Side-chain replacements in a nanobody modelled against a DUF3224 protein

The starting design is a nanobody (VHH) that lays all three CDR loops across the strands and adjoining loops of its target, a DUF3224 domain-containing protein from Streptomycetaceae. Every structure here is predicted, and every statement about binding is inferred from those predictions without measurement.

Target sequence: MTQMRIQATFVVDVWDGTDDDQVDGGPVTGRVELTKTYTEGDVKGSATGHMVTTQGPGGAAYVAQERVTGIMGGRTGTFVLEHRATQVPGTDPVTWAGIVPGSGTGELAGVSGEGSLGHGTLDLQVEFATDGAA

Starting nanobody sequence: QVQLVESGGGMVQPGGSLRLSCAASGFEDYFYVLSWVRRAPGKGPEWVSYIIELIGAILYADSVKGRFTISRDNAKNTLYLQMNSLKPEDTALYYCARHNFYTGRNAYWGQGTQVTVSS

Predicted complex (target, then binder):
């Protein structure tokens, strides 16, 4: 088992949103398809993701999952990252990100971790599996 | 009441730089998408750049990547577009926009500021 703090930056390449219906007096919900490139730091690669959103005058939130393909901490493979944020007006967003258990492939098989995502950066505390002992 | 006022346009030679500003009022949360959109003579609107505040993401159209930089100064409630290495095809009326929804729907628009890139 190897623990590492993973810090990386990313850009969003595609942001394709669709509104859902709106209930009178309620928030708007929607969904977004996105792609990202992880550019600098401990992750290099690309991601395709899906997001659902809720937004109204009393607050907003999203949840997303994205499959990242590339290199993390020098290990080649894929993993699924779940992330979310919630914001009440006048406050900083509350954010979270985590690697979906069991989602790692290749050299990332058995990887786990959690942290946060925001401001174009990913910050995770990651644990890499001790391979070969399965 | 949301209001958006663009400024900073003008005439510039090819290869020059301009900084557009968008003064915003009535924005009190971080749930919205901020953008720059342009309309060239004889063409429909073309998005230029987006800031998606809640996730901290920035997007650029391929035609401006590496040349334009979007930014925001929260203390001044101002959105900026730094435009470098300007080309004649960048000539357009530039609008800032605030979208109520992450999907890009329900935008409030400014009046626009003219950018002209010509010898």
């Amino acid at each position: 088992m190897t623990q590492m703090r993973i810090q990386a930056t990313f850009v969003v390449d595609v942001w394709d949103g669709t509104d859902d219906d709106q209930v009178d007096g309620g928030p708007v919900t929607g969904r977004v398809e996105l792609t990202k490139t992880y550019t600098e730091g401990d992750v290099k690669g690309s991601a395709t993701g899906h997001m659902v959103t809720t937004q109204g005058p009393g607050g907003a939130a999203y949840v997303a999952q994205e499959r990242v393909t590339g290199i993390m901490g020098g290990r080649t493979g894929t993993f699924v990252l779940e992330h979310r944020a919630t914001q009440v007006p006048g406050t900083d967003p509350v954010t979270w990100a985590g690697i979906v258990p069991g989602s790692g492939t290749g050299e990332l098989a058995g990887v786990s971790g959690e942290g946060s995502l925001g401001h174009g950066t990913l910050d995770l505390q990651v644990e890499f599996a001790t391979d070969g002992a399965a | 009441q949301v209001q958006l006022v663009e400024s900073g346009g003008g005439m510039v030679q090819p290869g020059g730089s301009l900084r557009l500003s968008c003064a915003a009022s009535g924005f009190e949360d971080y749930f919205y998408v901020l953008s720059w959109v342009r309309r060239a003579p004889g063409k429909g609107p073309e998005w230029v750049s987006y800031i998606i505040e809640l996730i901290g993401a920035i997007l650029y159209a391929d035609s401006v990547k590496g040349r334009f930089t979007i930014s925001r100064d929260n203390a001044k409630n101002t959105l900026y577009l730094q435009m470098n290495s300007l080309k004649p095809e960048d000539t357009a009326l530039y609008y800032c926009a605030r979208h109520n929804f992450y999907t890009g729907r329900n935008a409030y628009w400014g009046q626009g500021t003219q950018v002209t890139v010509s010898s």

Numbering is sequential along each chain and follows no antibody scheme. In CDR1, F31 rests against target Q55, A60, Q87 and P89. CDR2 supplies the aliphatic I52, L54, I55 and L59, which cover a largely hydrophobic surface including target V12, W15, M51 and Y62. In CDR3, F101 and Y102 meet target Q55 and T53, while T103 and R105 make polar contacts with target D19. Each round is compared with the baseline, the best design up to that point.

Round 1. I52P in CDR2 and F101Q in CDR3 give a predicted loss, and the baseline stands. I52 lies against target W15 and F101 against target Q55, but the variant cannot be placed reliably, so its contacts are unknown. Proline may distort CDR2, and glutamine gives up an aromatic surface; either could contribute.

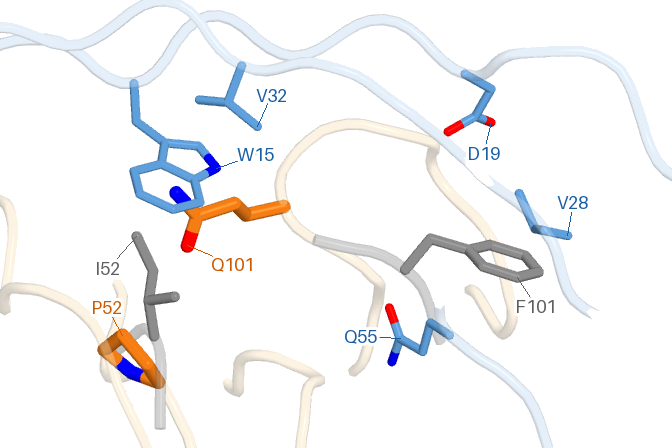
F101Q and I52P, laid onto the earlier pose, with old side chains gray, new ones orange, and target W15, D19, V28, V32 and Q55 blue. Here and below, any dashes link polar atoms that lie close in one sampled model; the text goes by what most predictions agree on, which may be fewer bonds.

Round 2. I55G in CDR2 and N100Q in CDR3 make binding more likely, by the model, and both are kept. I55 presses on target W15, M51 and Y62, whereas glycine only grazes that patch. N100 brushes target Q55, and Q100 has no consistent partner. The nanobody shifts, gaining a hydrogen bond from its E53 to target H119 and losing the one from T103 to target D19. Removing bulk at binder position 55 may let CDR2 settle differently.

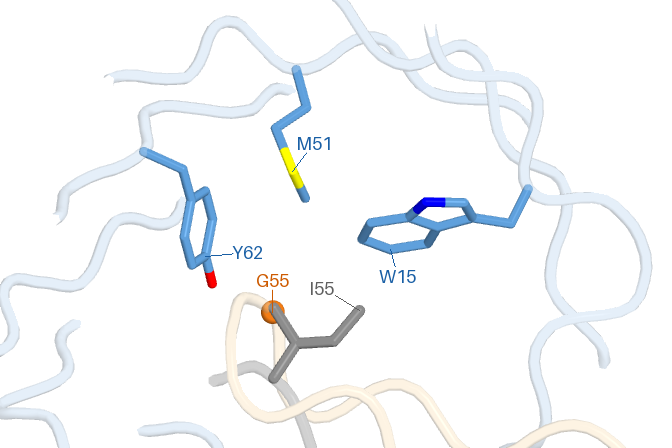
I55G beside target W15, M51 and Y62.

Round 3. Y30D in CDR1 is a predicted loss and is dropped. The tyrosine leans on target P57 and P89, while aspartate only skims Q87, G90 and T91. Binder D29 picks up target P89, but L54 loses target Q55. Aromatic rings pair well with proline, and in this setting a short carboxylate seems a poor substitute.

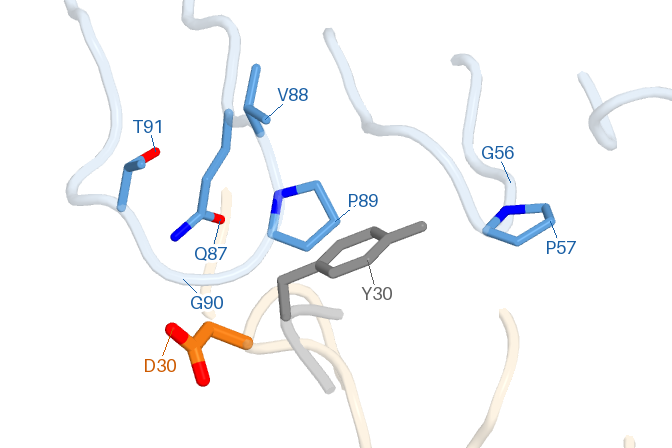
Y30D near target P57, Q87, P89, G90 and T91.

Round 4. With Y102R and G104L, both in CDR3, the model finds binding more likely, and the pair enters the baseline. Y102 makes only glancing contact with target D19 and Q55. Arginine forms a salt bridge with D19, hydrogen-bonds to T53, makes a backbone hydrogen bond with W15, and lies along G17, V28, G30 and V32. Binder L104 covers target W15, where glycine has no stable contact. Both changes look complementary, pairing charge with charge and leucine with an indole, but their contributions cannot be separated.

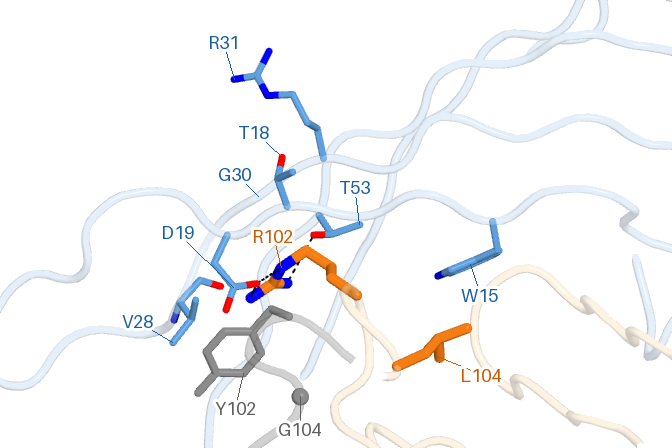
Y102R and G104L, with the old binder laid onto the new pose, among target W15, D19, V28 and T53.

Round 5. F31H in CDR1 and L104S in CDR3 produce a large predicted loss, and neither is kept. F31 sits against target Q55, G59, A60, Q87 and P89, and L104 against target W15; neither new residue holds a contact. Binder R102 also loses its links to target W15 and V32. The smaller, more polar side chains probably leave both patches uncovered.

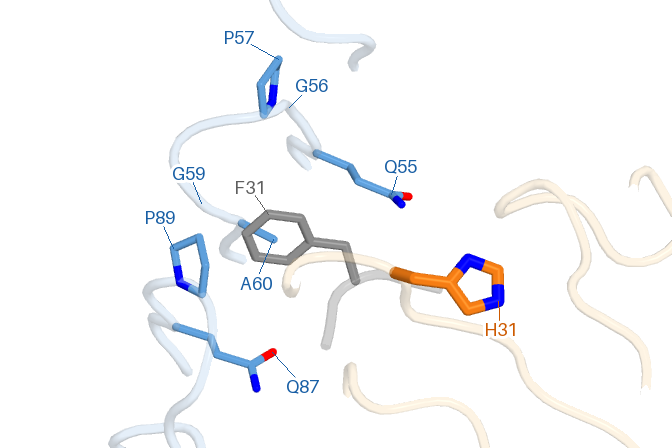
F31H beside target Q55, G59, A60, Q87 and P89.

Round 6. Y30E in CDR1 and R102H in CDR3 leave the design far less likely to bind, by the model, and are discarded. Y30 contacts target G90, while glutamate just brushes P57 and P89. Histidine hydrogen-bonds to target D19 but lacks arginine's salt bridge and its reach to W15, V28, V32 and T53. Binder R105 gains a salt bridge to D19 without rescuing the design, which suggests that charge pairing alone is not enough.

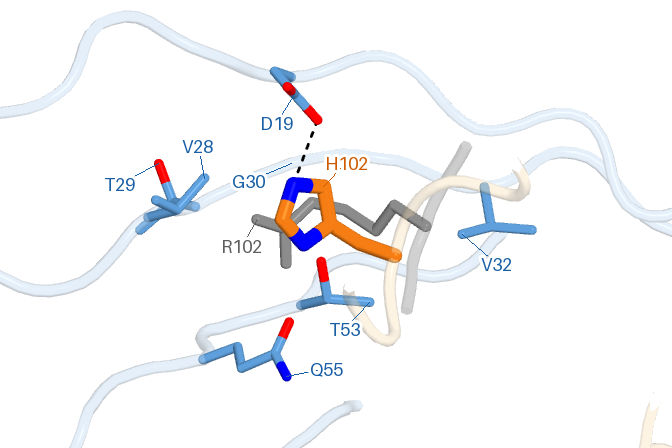
R102H with target D19, V28, V32, T53 and Q55.

Round 7. F101W in CDR3 yields a predicted gain and is carried forward. Phenylalanine touches target W15, T53 and Q55; tryptophan rests on T53 and Q55 and extends to A60 and Y62. The gain belongs to this single replacement, probably because the larger ring system covers more of the strand surface.

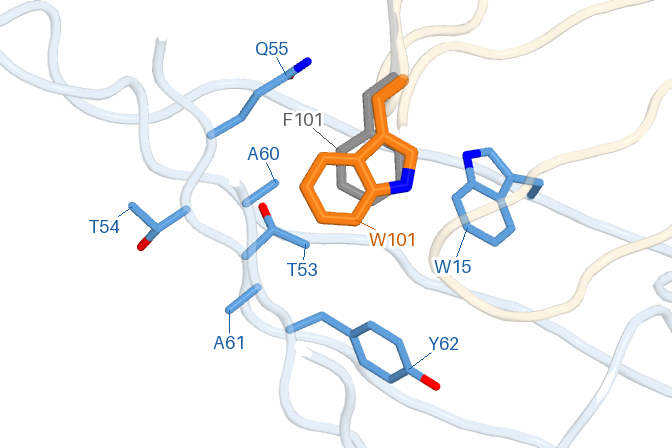
F101W against target W15, T53, Q55, A60 and Y62.

Round 8. E28D, Y30D and F31M in CDR1, with E53D in CDR2, bring a predicted gain, and all four join the baseline. D53 keeps the glutamate's hydrogen bond to target H119 and contact with P93, and adds a hydrogen bond to Q87. Binder position 28 loses its faint contacts, while position 30 trades target Q87 and G90 for a hydrogen bond to Q55. M31 lets go of the target, and neighbouring Y32 takes over on target Q55, A60 and Q87. This rearrangement may explain why Y30D, unfavorable alone in round 3, is tolerated here.

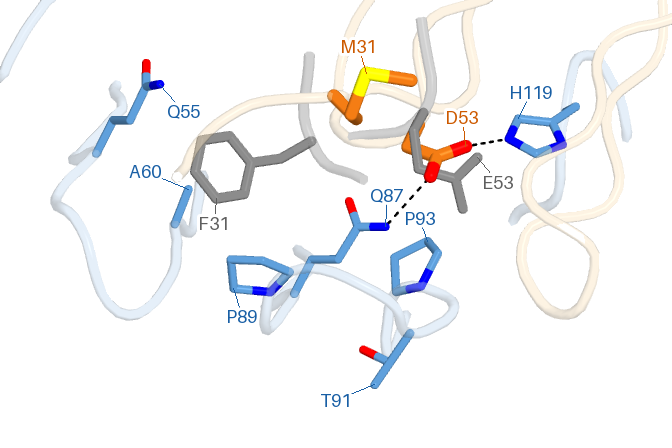
E53D and F31M near target Q55, A60, Q87, P93 and H119.

Round 9. L34M in CDR1 and Q100N in CDR3 make binding less likely, by the model, so the baseline is unchanged. Neither side chain at binder position 34 engages the target. N100 comes lightly against target D19, unlike Q100, and binder R102 gains a hydrogen bond to target Q55. These contacts do not explain the loss.

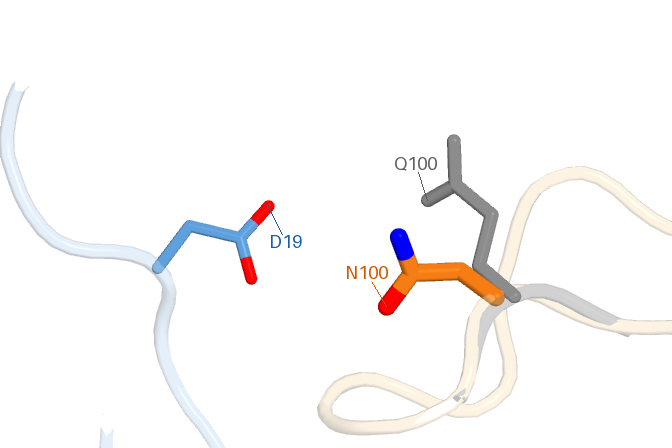
Q100N beside target D19.

Round 10. I52L and G55D in CDR2, with W101Y and R102K in CDR3, cause a large predicted loss and are set aside. No dependable pose emerges. In the baseline, I52 meets target W15, W101 spans target T53 to Y62, and R102 pairs with target D19. Aspartate may bring charge too near the hydrophobic W15, M51 and Y62, while tyrosine and lysine preserve only part of the original shapes. No single cause is isolated.

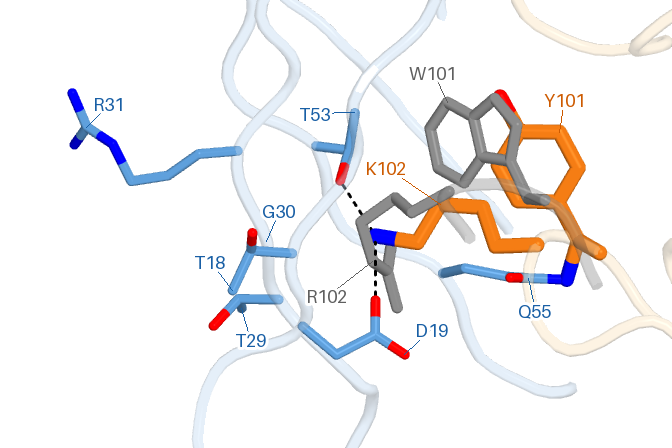
R102K and W101Y with target T18, D19, G30, T53 and Q55.

Round 11. Y32A in CDR1, L54F and G55L in CDR2, and W101L in CDR3 make binding much less likely, by the model, and none is retained. Alanine gives up nearly all of Y32's hold on target Q55, A60 and Q87. F54 keeps target Y62 but loses A60, A85, T86 and Q87, and L101 no longer reaches A60 or Y62. L55 lodges against target W15, M51 and Y62, and the nanobody moves. New backbone hydrogen bonds appear, but apparently do not offset the lost side-chain fit.

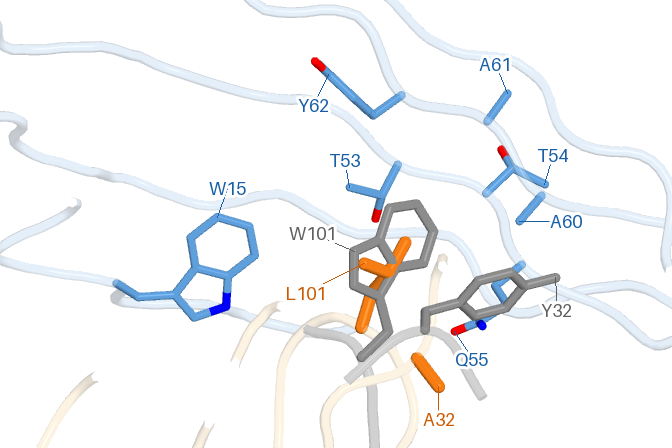
W101L and Y32A near target W15, T53, Q55, A60 and Y62.

Round 12. D29F in CDR1 results in a large predicted loss and is dropped. Aspartate only grazes target P89, and phenylalanine finds no lasting partner. Nearby, binder D30 engages target P89, G90 and T91, while Y32 leaves target Q55, A60 and Q87. The cost is probably indirect, arising from a rearranged CDR1.

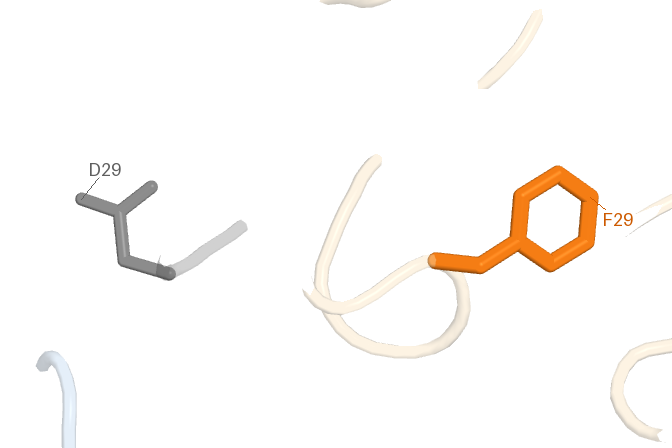
D29F, with the old binder laid onto the new pose and no target residue close enough to draw.

Round 13. V33A in CDR1 and Q100N in CDR3 give a predicted gain and form the new baseline. Binder position 33 has no regular target contact before or after, but N100 now hydrogen-bonds to target D19, which Q100 does not. Binder W101 gains contact with target W15 and a hydrogen bond to Q55 while leaving Y62. Because Q100N also appears in the loss of round 9, its partner replacement seems to matter; alanine may give CDR3 room to adjust.

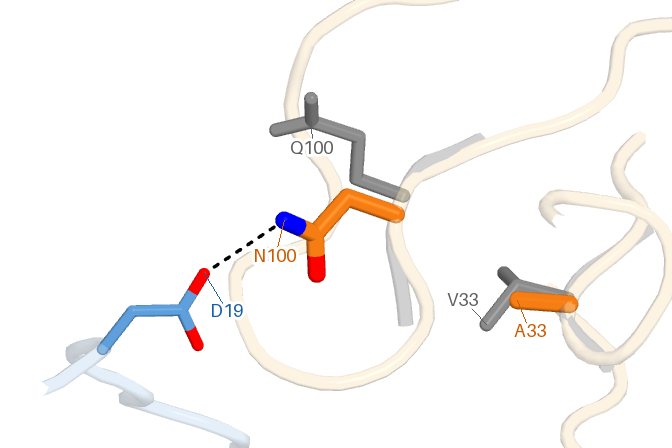
Q100N and V33A with target D19.

Round 14. F27N and Y32L in CDR1, with L54N and L59A in CDR2, are a large predicted loss, and the baseline stays. The variant's placement is too uncertain to assign contacts. In the baseline, F27 covers target P89 and G90, Y32 and L54 share target A60 and Q87, and L59 meets target V12. Each replacement removes aromatic or aliphatic surface, a plausible combined cause.

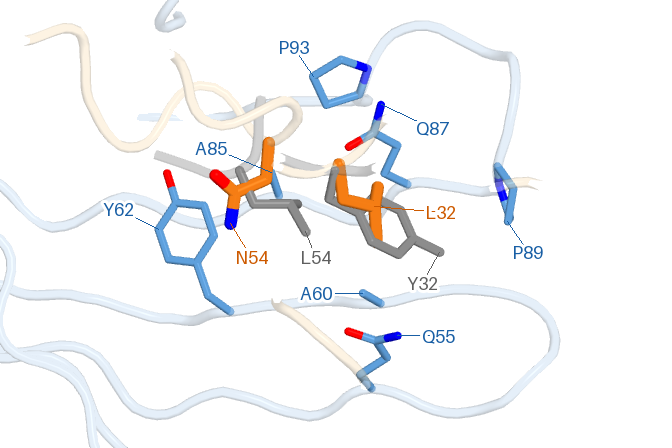
L54N and Y32L, laid onto the earlier pose, near target Q55, A60, Y62, A85 and Q87.

Round 15. I52F and L59W, both in CDR2, leave the design far less likely to bind, by the model, and are not kept. F52 contacts target W15 as isoleucine does, but W59 only skims V12 and D13, where leucine sits against V12. Binder Y32 also loses target Q55, A60 and Q87, with M31 moving onto part of that patch. The larger rings may disturb how the loops sit together.

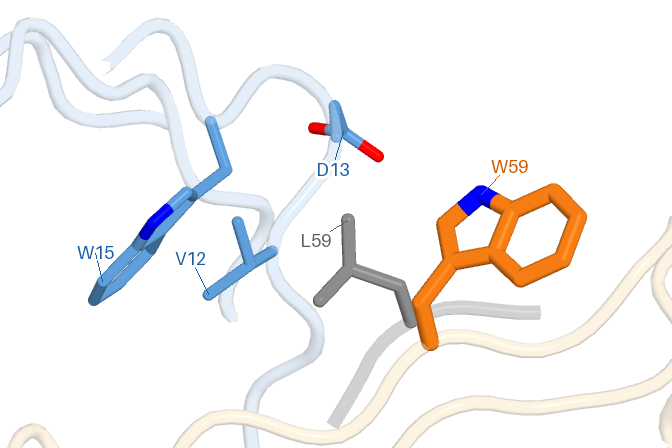
L59W beside target V12, D13 and W15.

The best design is that of round 13, which has a confidently predicted interface and is far more likely to bind than the start, by the model. It carries E28D, Y30D, F31M, V33A, E53D, I55G, F101W, Y102R and G104L, with position 100 back at asparagine.

Final nanobody sequence: QVQLVESGGGMVQPGGSLRLSCAASGFDDDMYALSWVRRAPGKGPEWVSYIIDLGGAILYADSVKGRFTISRDNAKNTLYLQMNSLKPEDTALYYCARHNWRTLRNAYWGQGTQVTVSS

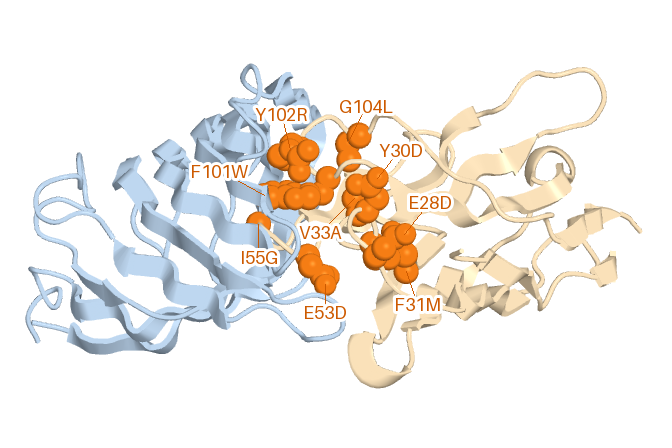
The whole final complex, with the target pale blue, the binder pale orange, and side chains that differ from the start as orange spheres.

Against this target, the predictions favor nonpolar cover over the strands, flanked by specific polar contacts. In CDR3, that means tryptophan at 101 over target T53 and A60, the only gain traced to a single replacement. It is accompanied by arginine at 102 and asparagine at 100 for target D19, and leucine at 104 for target W15. In CDR2, the favored design has aliphatic side chains at 52, 54 and 59, glycine at 55, and aspartate at 53 to bridge target Q87 and H119. CDR1 supplies aromatic rings, F27 near target P89 and Y32 over target Q55, A60 and Q87. The framework adds a salt bridge from K65 to target D13 and hydrogen bonds from N74 to target T91 and D92.

The predictions disfavor phenylalanine at binder position 29 and, more generally, changes that pull Y32 off its patch. With less certainty, since these come from combined replacements, they also disfavor histidine or lysine at 102, smaller side chains at 101, small polar ones at 54 or 104, and bulky aromatics at 52, 54 or 59.